Substitutions in a Minibinder Directed at Phosphate Phosphatase

The target is phosphate phosphatase from Pseudomonadota.

Target sequence: MGKNQNVAKRNGVEQLTPARALIAELVRRYWVLGMECSLLEIQKLAWLLERAIERAGLPSLDLRFAPHKYGPYADRLRHLLDGLDGSYLHCHKRISDADPLDVIWFDDAHKTQVQTYLKTQARAYEPALNATAALIDGFESPFGMELLATVDWLLAREHVAPTVTAVREGLRHWRGGPQAAARKNRLFDDRALAYALERLSAVPATP

Starting binder sequence: MSNLSKETREELIKLAKRLLNIGLPFGRPNYHIAAAYAEDAQEENGLSDDEYEFLMQYIEDYIKEEEKKQ

Computed backbone of the complex, before any changes:
């Protein structure tokens, strides 16, 4: 029972939940594509996953995202990641101490545990997981994920019209603060905003 | 005189390469995007002025060389 000090978790602490399994699997898929996955990217992945869950009418993961410097951010996700730290996920430091661009990777020794959980106890979430993976295709970077998540937040939570002009106005009033708003306005040119809007407009409507 | 050790320069080059790739889904390495995230890293990681200057010089030089090839 406590022989694996490098894993840093006991089996009871490492028990999977739908949220833990879904987040760990999104990180795993990111690395299978050959892309490093930062804490910033995991926050945006989880936001987009919650949106896909919402569209599918599934029970929320209750992560409670709010606007932040880099887009939507959830304090509860930091706590969830602490529970995965040293077992399903790893970082060069404690994940609780990670900076936004610090890399987090999946522990392949636990792939079968996650896959089995996703096929059984979290099976209902599989369409949302797959929709999230499809949505982010071509956006796998800190910039791409920040862009996509920020635009989606403005559309879904601030009810901004799906146009470049309206999104740019929404960025000027970003609720993460005036410094974050100015940064986002400099960072995202009109072509980037249009690209994100086009991707988000392709999300299938529920029947 | 340069105060940057070999180890520090190697770490800054690793960071520069990561920043140069930070916007690749949208094409070639982009100075504007790399500079924005370098600024964030300076604020959060506490880079000295010499470290930040080295980082930005590396990024600028890399992009200049890439523009000549393409």
């Amino acid at each position: 029972m406590g022989k694996n000090q490098n894993v840093a978790k006991r089996n009871g602490v490492e028990q999977l939940t739908p949220a833990r399994a879904l987040i760990a699997e999104l990180v795993r898929r990111y690395w299978v594509l050959g892309m490093e996955c930062s804490l910033l990217e995991i926050q945006k992945l989880a936001w987009l996953l919650e949106r896909a869950i919402e569209r599918a009418g599934l029970p929320s993961l209750d992560l409670r995202f709010a606007p932040h410097k880099y887009g939507p951010y959830a304090d509860r996700l930091r706590h969830l990641l602490d529970g995965l730290d040293g077992s399903y996920l790893h970082c060069h430091k404690r994940i609780s101490d990670a900076d936004p661009l610090d890399v987090i990777w999946f522990d392949d020794a636990h792939k079968t545990q996650v896959q089995t959980y996703l096929k059984t106890q979290a099976r209902a979430y599989e369409p949302a997981l797959n929709a999230t993976a499809a949505l982010i295709d071509g956006f796998e970077s800190p910039f791409g994920m920040e862009l996509l998540a920020t635009v989606d937040w403005l559309l879904a939570r601030e009810h901004v019209a799906p146009t470049v002009t309206a999104v740019r106005e929404g960025l000027r009033h970003w609720r993460g603060g005036p410094q974050a708003a100015a940064r986002k306005n400099r960072l995202f040119d009109d072509r980037a905003l249009a690209y994100a809007l086009e991707r988000l407009s392709a999300v299938p409507a529920t029947p | 005189m340069s105060n940057l050790s070999k180890e520090t320069r190697e770490e800054l080059i690793k960071l520069a390469k990561r920043l140069l790739n930070i916007g690749l889904p949208f094409g070639r390495p982009n100075y504007h995007i790399a500079a924005a995230y370098a600024e964030d890293a300076q604020e959060e990681n506490g880079l000295s002025d010499d470290e930040y200057e080295f980082l930005m010089q590396y990024i600028e030089d890399y992009i200049k060389e890439e523009e000549k090839k393409q």

All structures and effects on binding described here are computed, and none has been tested by experiment.

Provided P25W and H32Y are present, the binder's hold on the target is predicted to loosen. In the binder's loop, tryptophan trades proline's contact with target S141 for the hydrophobic F139, F143, L147 and Y195, but neighboring binder F26 loses target F139 and F143. In helix 2, tyrosine gives up histidine's hydrogen bond to the target R186 backbone. These losses may outweigh the gain, and the starting design remains the parent sequence.

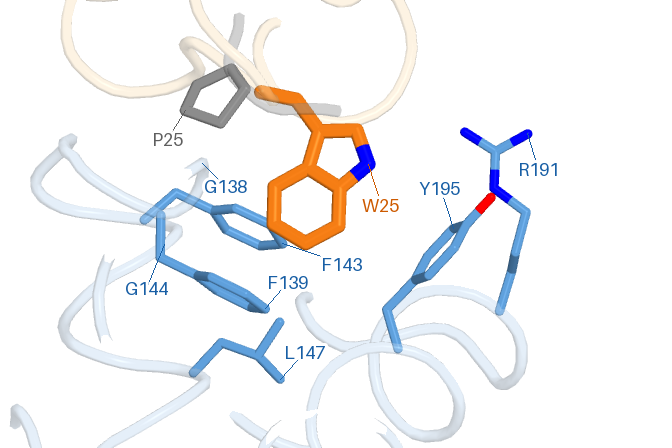
P25W is shown with the old side chain in gray, the new one in orange, and target residues including F139, F143, L147 and Y195 in blue. The close-ups each come from a single predicted structure, whose polar contacts are dashed; a bond that most other predictions lack is treated as absent in the text.

For Y37D with E39Y, both in helix 2, the predicted verdict is strongly unfavorable. Binder Y37 lies against target P142, F143 and L187 and hydrogen-bonds to E146, whereas binder E39 only grazes target R186. The candidate cannot be placed reliably on the target, so the cause is uncertain, although aspartate would plausibly suit neither a hydrophobic patch nor a nearby glutamate.

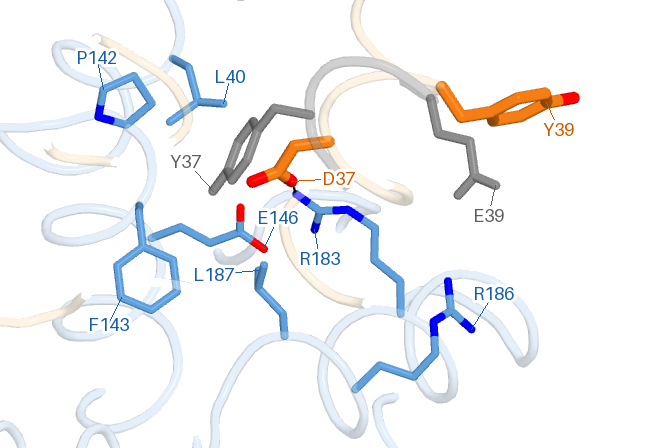
Y37D and E39Y are shown with target P142, F143, E146, R186 and L187.

Here Y37R and E43Q are examined. Modeled binding is greatly diminished by them. The pair removes both the aromatic ring at binder position 37 and the charge with which binder E43 pairs with target K69. Either loss could matter, but no dependable bound structure emerges to show what the new residues do.

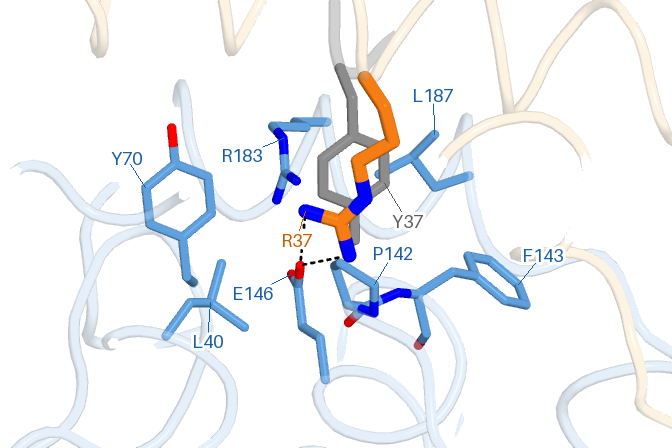
Y37R is shown with target P142, F143, E146 and R183.

Candidate F26W is predicted to bind about as well as the parent sequence. The larger loop residue leaves target F139, F143, G144 and L147, keeps Y195 and reaches R191. Binder L24 meanwhile settles against target F143, A192 and Y195, which may compensate. The substitution is not retained.

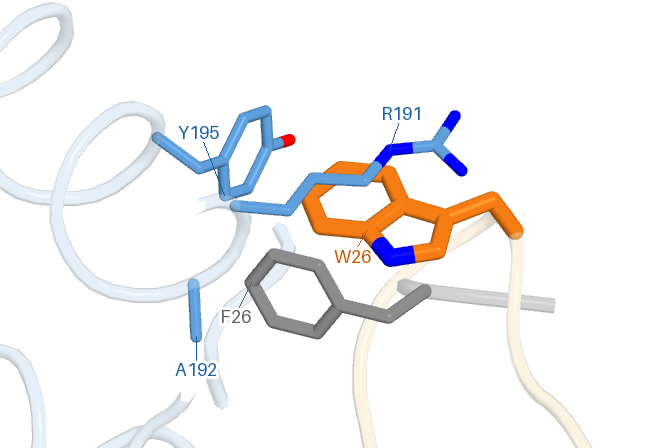
F26W is shown near target R191, A192 and Y195, with the old binder superimposed on the new pose.

With I22F and P25I in the loop, the binder's grip is expected to weaken. F22 keeps isoleucine's contacts with target L101 and P142, while its backbone hydrogen bond moves from target S141 to F143. I25 also shifts onto target F143. Binder F26, however, loses target F143 and L147, and binder Y37 loses target L187. Disturbed packing may explain the result, though neither substitution can be singled out.

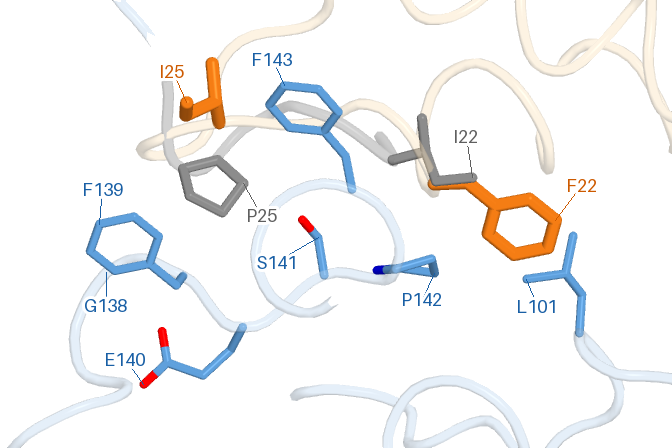
I22F and P25I are shown with target L101, S141, P142 and F143.

For A36I together with N45R, the computed verdict is strongly favorable. Both replace helix 2 residues that scarcely reach the target. Isoleucine extends onto target R186 and L187, and arginine forms salt bridges with D99 and D102 in an acidic target loop. Binder E39 also gains a salt bridge to target R186. Better filling and charge pairing may both contribute, and the pair enters the parent sequence.

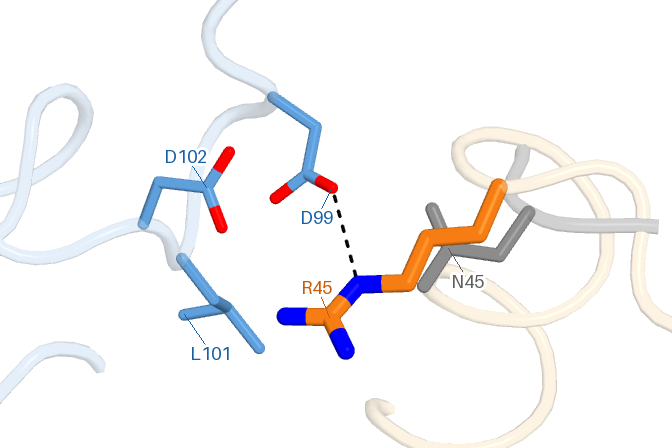
N45R is shown with target D99, L101 and D102.

Here I33E and D40A are examined in helix 2. Predicted binding is diminished by them. Glutamate keeps isoleucine's contact with target F143 but loses L187, and it brings a charge to a nonpolar surface. Alanine still touches target Y70 but cannot reproduce aspartate's salt bridges to K69 and R183. Either change could account for the decline.

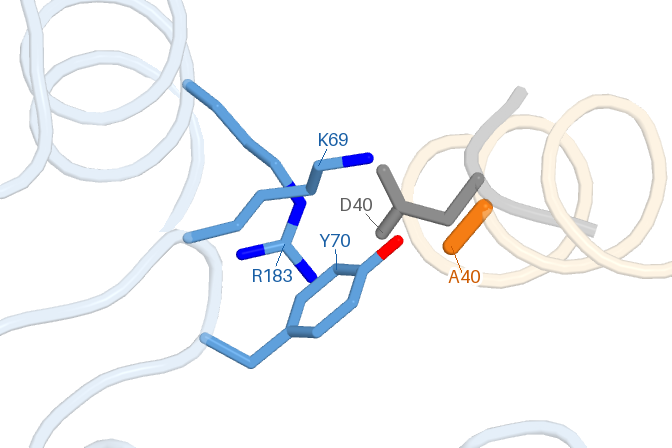
D40A is shown with target K69, Y70 and R183.

Candidate I22N behaves in the model as an improved binder. Isoleucine rests on target P142, with its backbone hydrogen-bonded to S141. Asparagine gives up that bond but keeps P142, adds contact with F143 and hydrogen-bonds to the F143 backbone. Its amide appears to suit this exposed stretch of target main chain, and the substitution is carried forward.

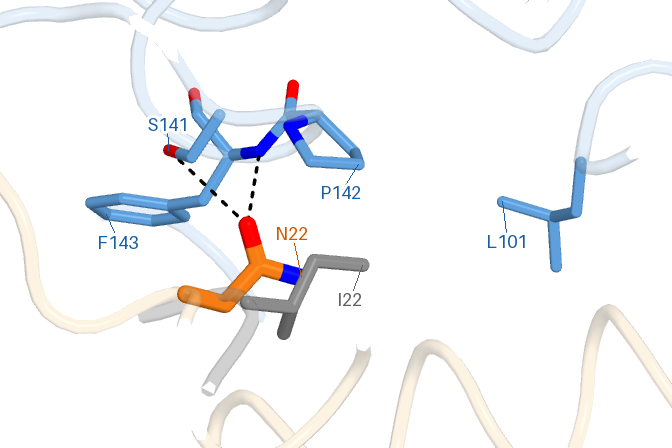
I22N is shown with target L101, S141, P142 and F143.

Provided I33V is present, the binder's hold is expected to stay about the same. Valine meets target F143 and L187 as isoleucine does, although binder P25 loses touch with target F143. A smaller branched hydrophobic residue seems sufficient at this helix position. The parent sequence keeps I33.

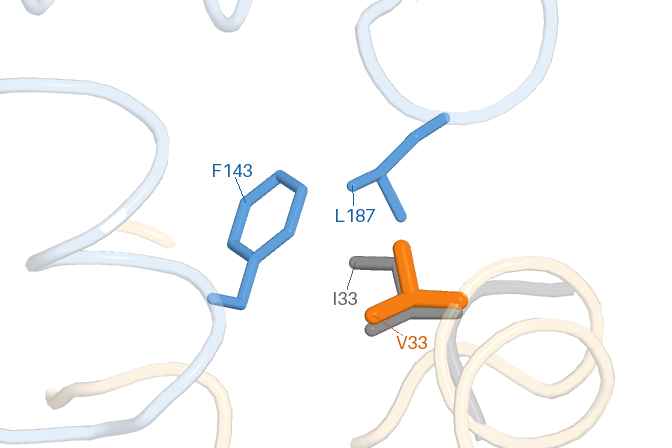
I33V is shown with target F143 and L187.

For Y37W with A41L, the predicted verdict is strongly unfavorable. Tryptophan keeps target P142 and F143 and spreads onto L40, Y70 and L101, but loses L187 and tyrosine's hydrogen bonds to E146 and the P142 backbone. One helical turn away, leucine presses on target L101, which alanine only brushes. The added hydrophobic contact apparently cannot repay the lost polar bonds, or the bulkier pair may crowd the site.

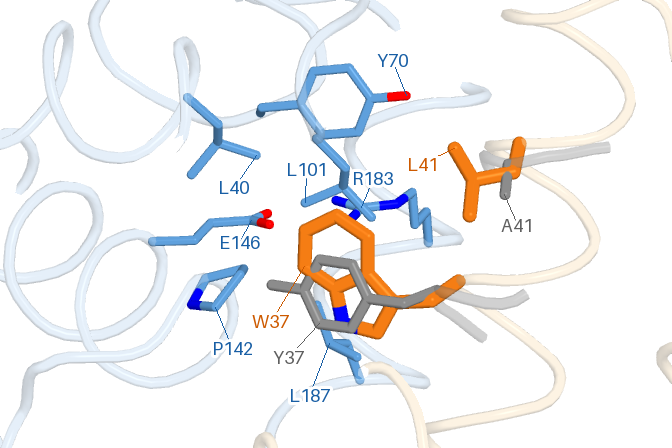
Y37W and A41L are shown with target L40, Y70, L101, P142 and E146.

Here E11K, in helix 1, and N30P, in the loop, are examined. Modeled binding is essentially unaffected by them. Neither position makes lasting contact with the target before or after, which probably explains the tolerance, although binder H32 moves its hydrogen bond from the backbone of target R186 to that of L187. Neither substitution is kept.

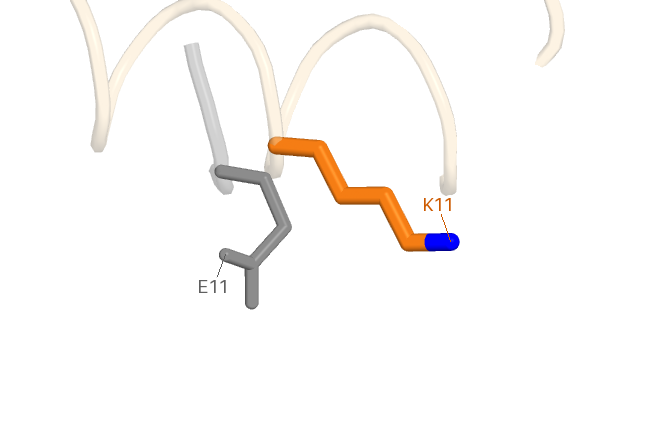
E11K is shown with no target residue near enough to be drawn.

The candidate bearing P25T and E43I is predicted to be a severely compromised binder. In the current parent sequence, P25 lies against target F139, F143 and Y195, of which threonine retains only F143. Isoleucine forfeits the salt bridge to target K69, and binder Y37 loses its hydrogen bond to target E146. The cost may thus be shared between the loop and helix 2.

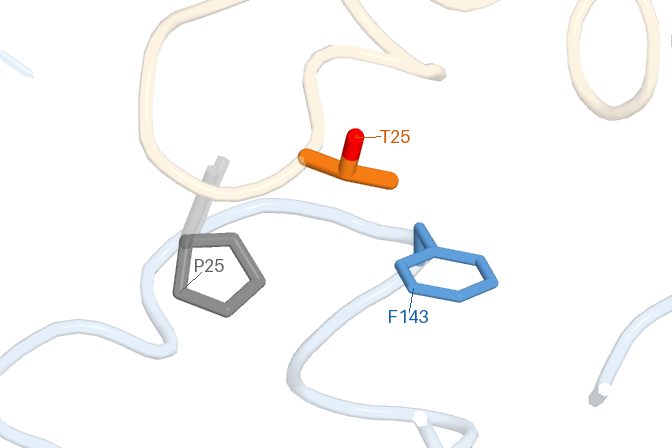
P25T is shown beside target F143, with the old binder superimposed on the new pose.

Provided N22F and F26K are present, the binder's hold is predicted to tighten. F22 covers target L101 and P142, while its backbone hydrogen-bonds to S141 and the F143 backbone. K26 leaves target F143, R191 and A192 to lie along M35 and form a salt bridge with E140, and binder L24 takes up target F143 and G144. The loop seems to gain a charge pair while preserving hydrophobic cover. The substitutions join the parent sequence together, their separate shares unknown.

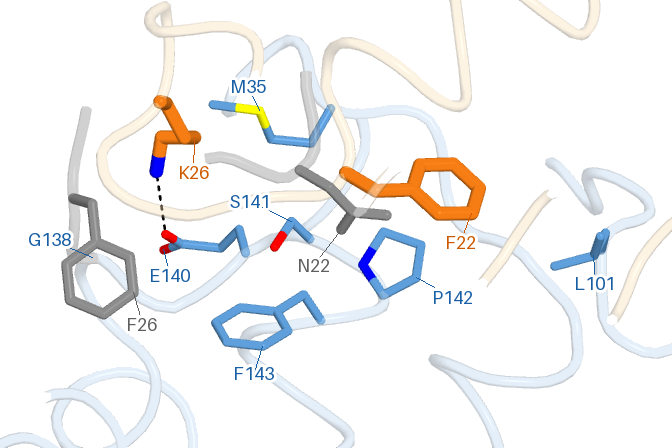
N22F and F26K are shown with target M35, L101, E140, P142 and F143.

For R18L with I36D, the computed verdict is strongly unfavorable. In helix 1, leucine loses arginine's salt bridge to target E36 and its hydrogen bond to the target L101 backbone. In helix 2, aspartate pairs with target R183 but leaves R186, and the salt bridge from binder E39 to target R186 disappears. The new charge pair seems too little to offset these losses.

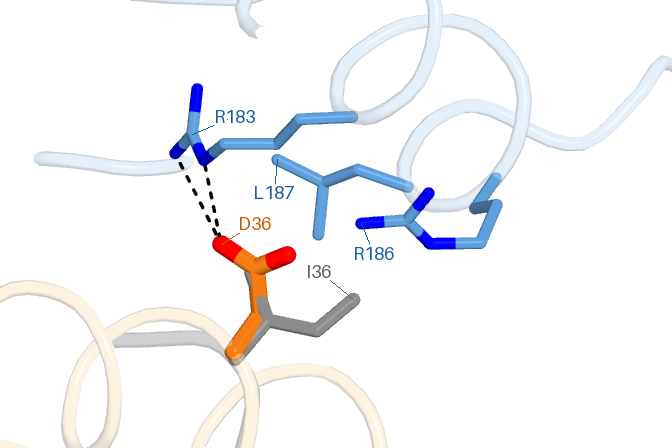
I36D is shown with target R183, R186 and L187.

Here F22L and Y37K are examined. Predicted binding is greatly diminished by them. Leucine contacts target F143 in place of L101 and P142. Lysine forms a salt bridge with target E146, but abandons tyrosine's packing against P142, F143 and L187 and comes close to the like-charged R183. Lost aromatic contact and charge repulsion are both plausible causes, and the parent sequence is unchanged.

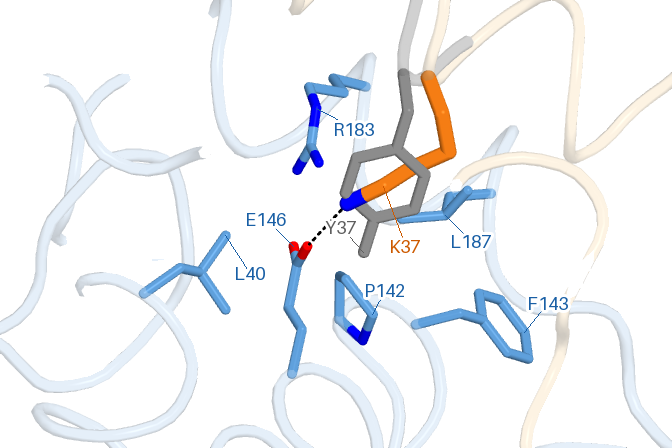
Y37K is shown with target P142, F143, E146, R183 and L187.

The best design overall carries I22F, F26K, A36I and N45R relative to the start. It is predicted to bind far better than the starting binder, and its interface is modeled with confidence.

Final binder sequence: MSNLSKETREELIKLAKRLLNFGLPKGRPNYHIAAIYAEDAQEERGLSDDEYEFLMQYIEDYIKEEEKKQ

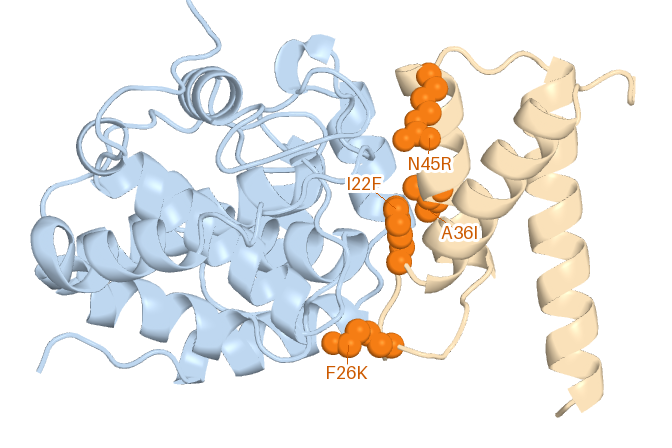
The final complex is shown with the target in pale blue, the binder in pale orange, and side chains that differ from the start as orange spheres.

The predictions favor a binder that covers target P142, F143 and L187 with hydrophobic residues and matches the charges around them. Tyrosine at binder position 37 appears central, combining ring contact with a hydrogen bond to target E146. Every candidate replacing it, whether with aspartate, arginine, tryptophan or lysine, fares far worse in the model, although each carries a second substitution. Nearby, the favored binder residues are isoleucine at 36 and isoleucine or valine at 33. In the binder's loop, asparagine improves on isoleucine at 22, and phenylalanine there combined with lysine at 26 does better still, with L24 covering target F143.

Around this center, the predictions favor positive binder residues at 18, 26 and 45, facing target E36, E140 and the D99 and D102 pair, respectively. They favor acidic binder residues at 39, 40 and 43, facing the target's basic R186, R183 and K69. Binder H32 adds a hydrogen bond to the target R186 backbone, and binder E44 one to target Y70. On the evidence of paired substitutions, the changes to avoid are removing the salt bridges, placing a charge at binder position 33, 36 or 37, replacing binder P25, and adding bulk at the expense of hydrogen bonds.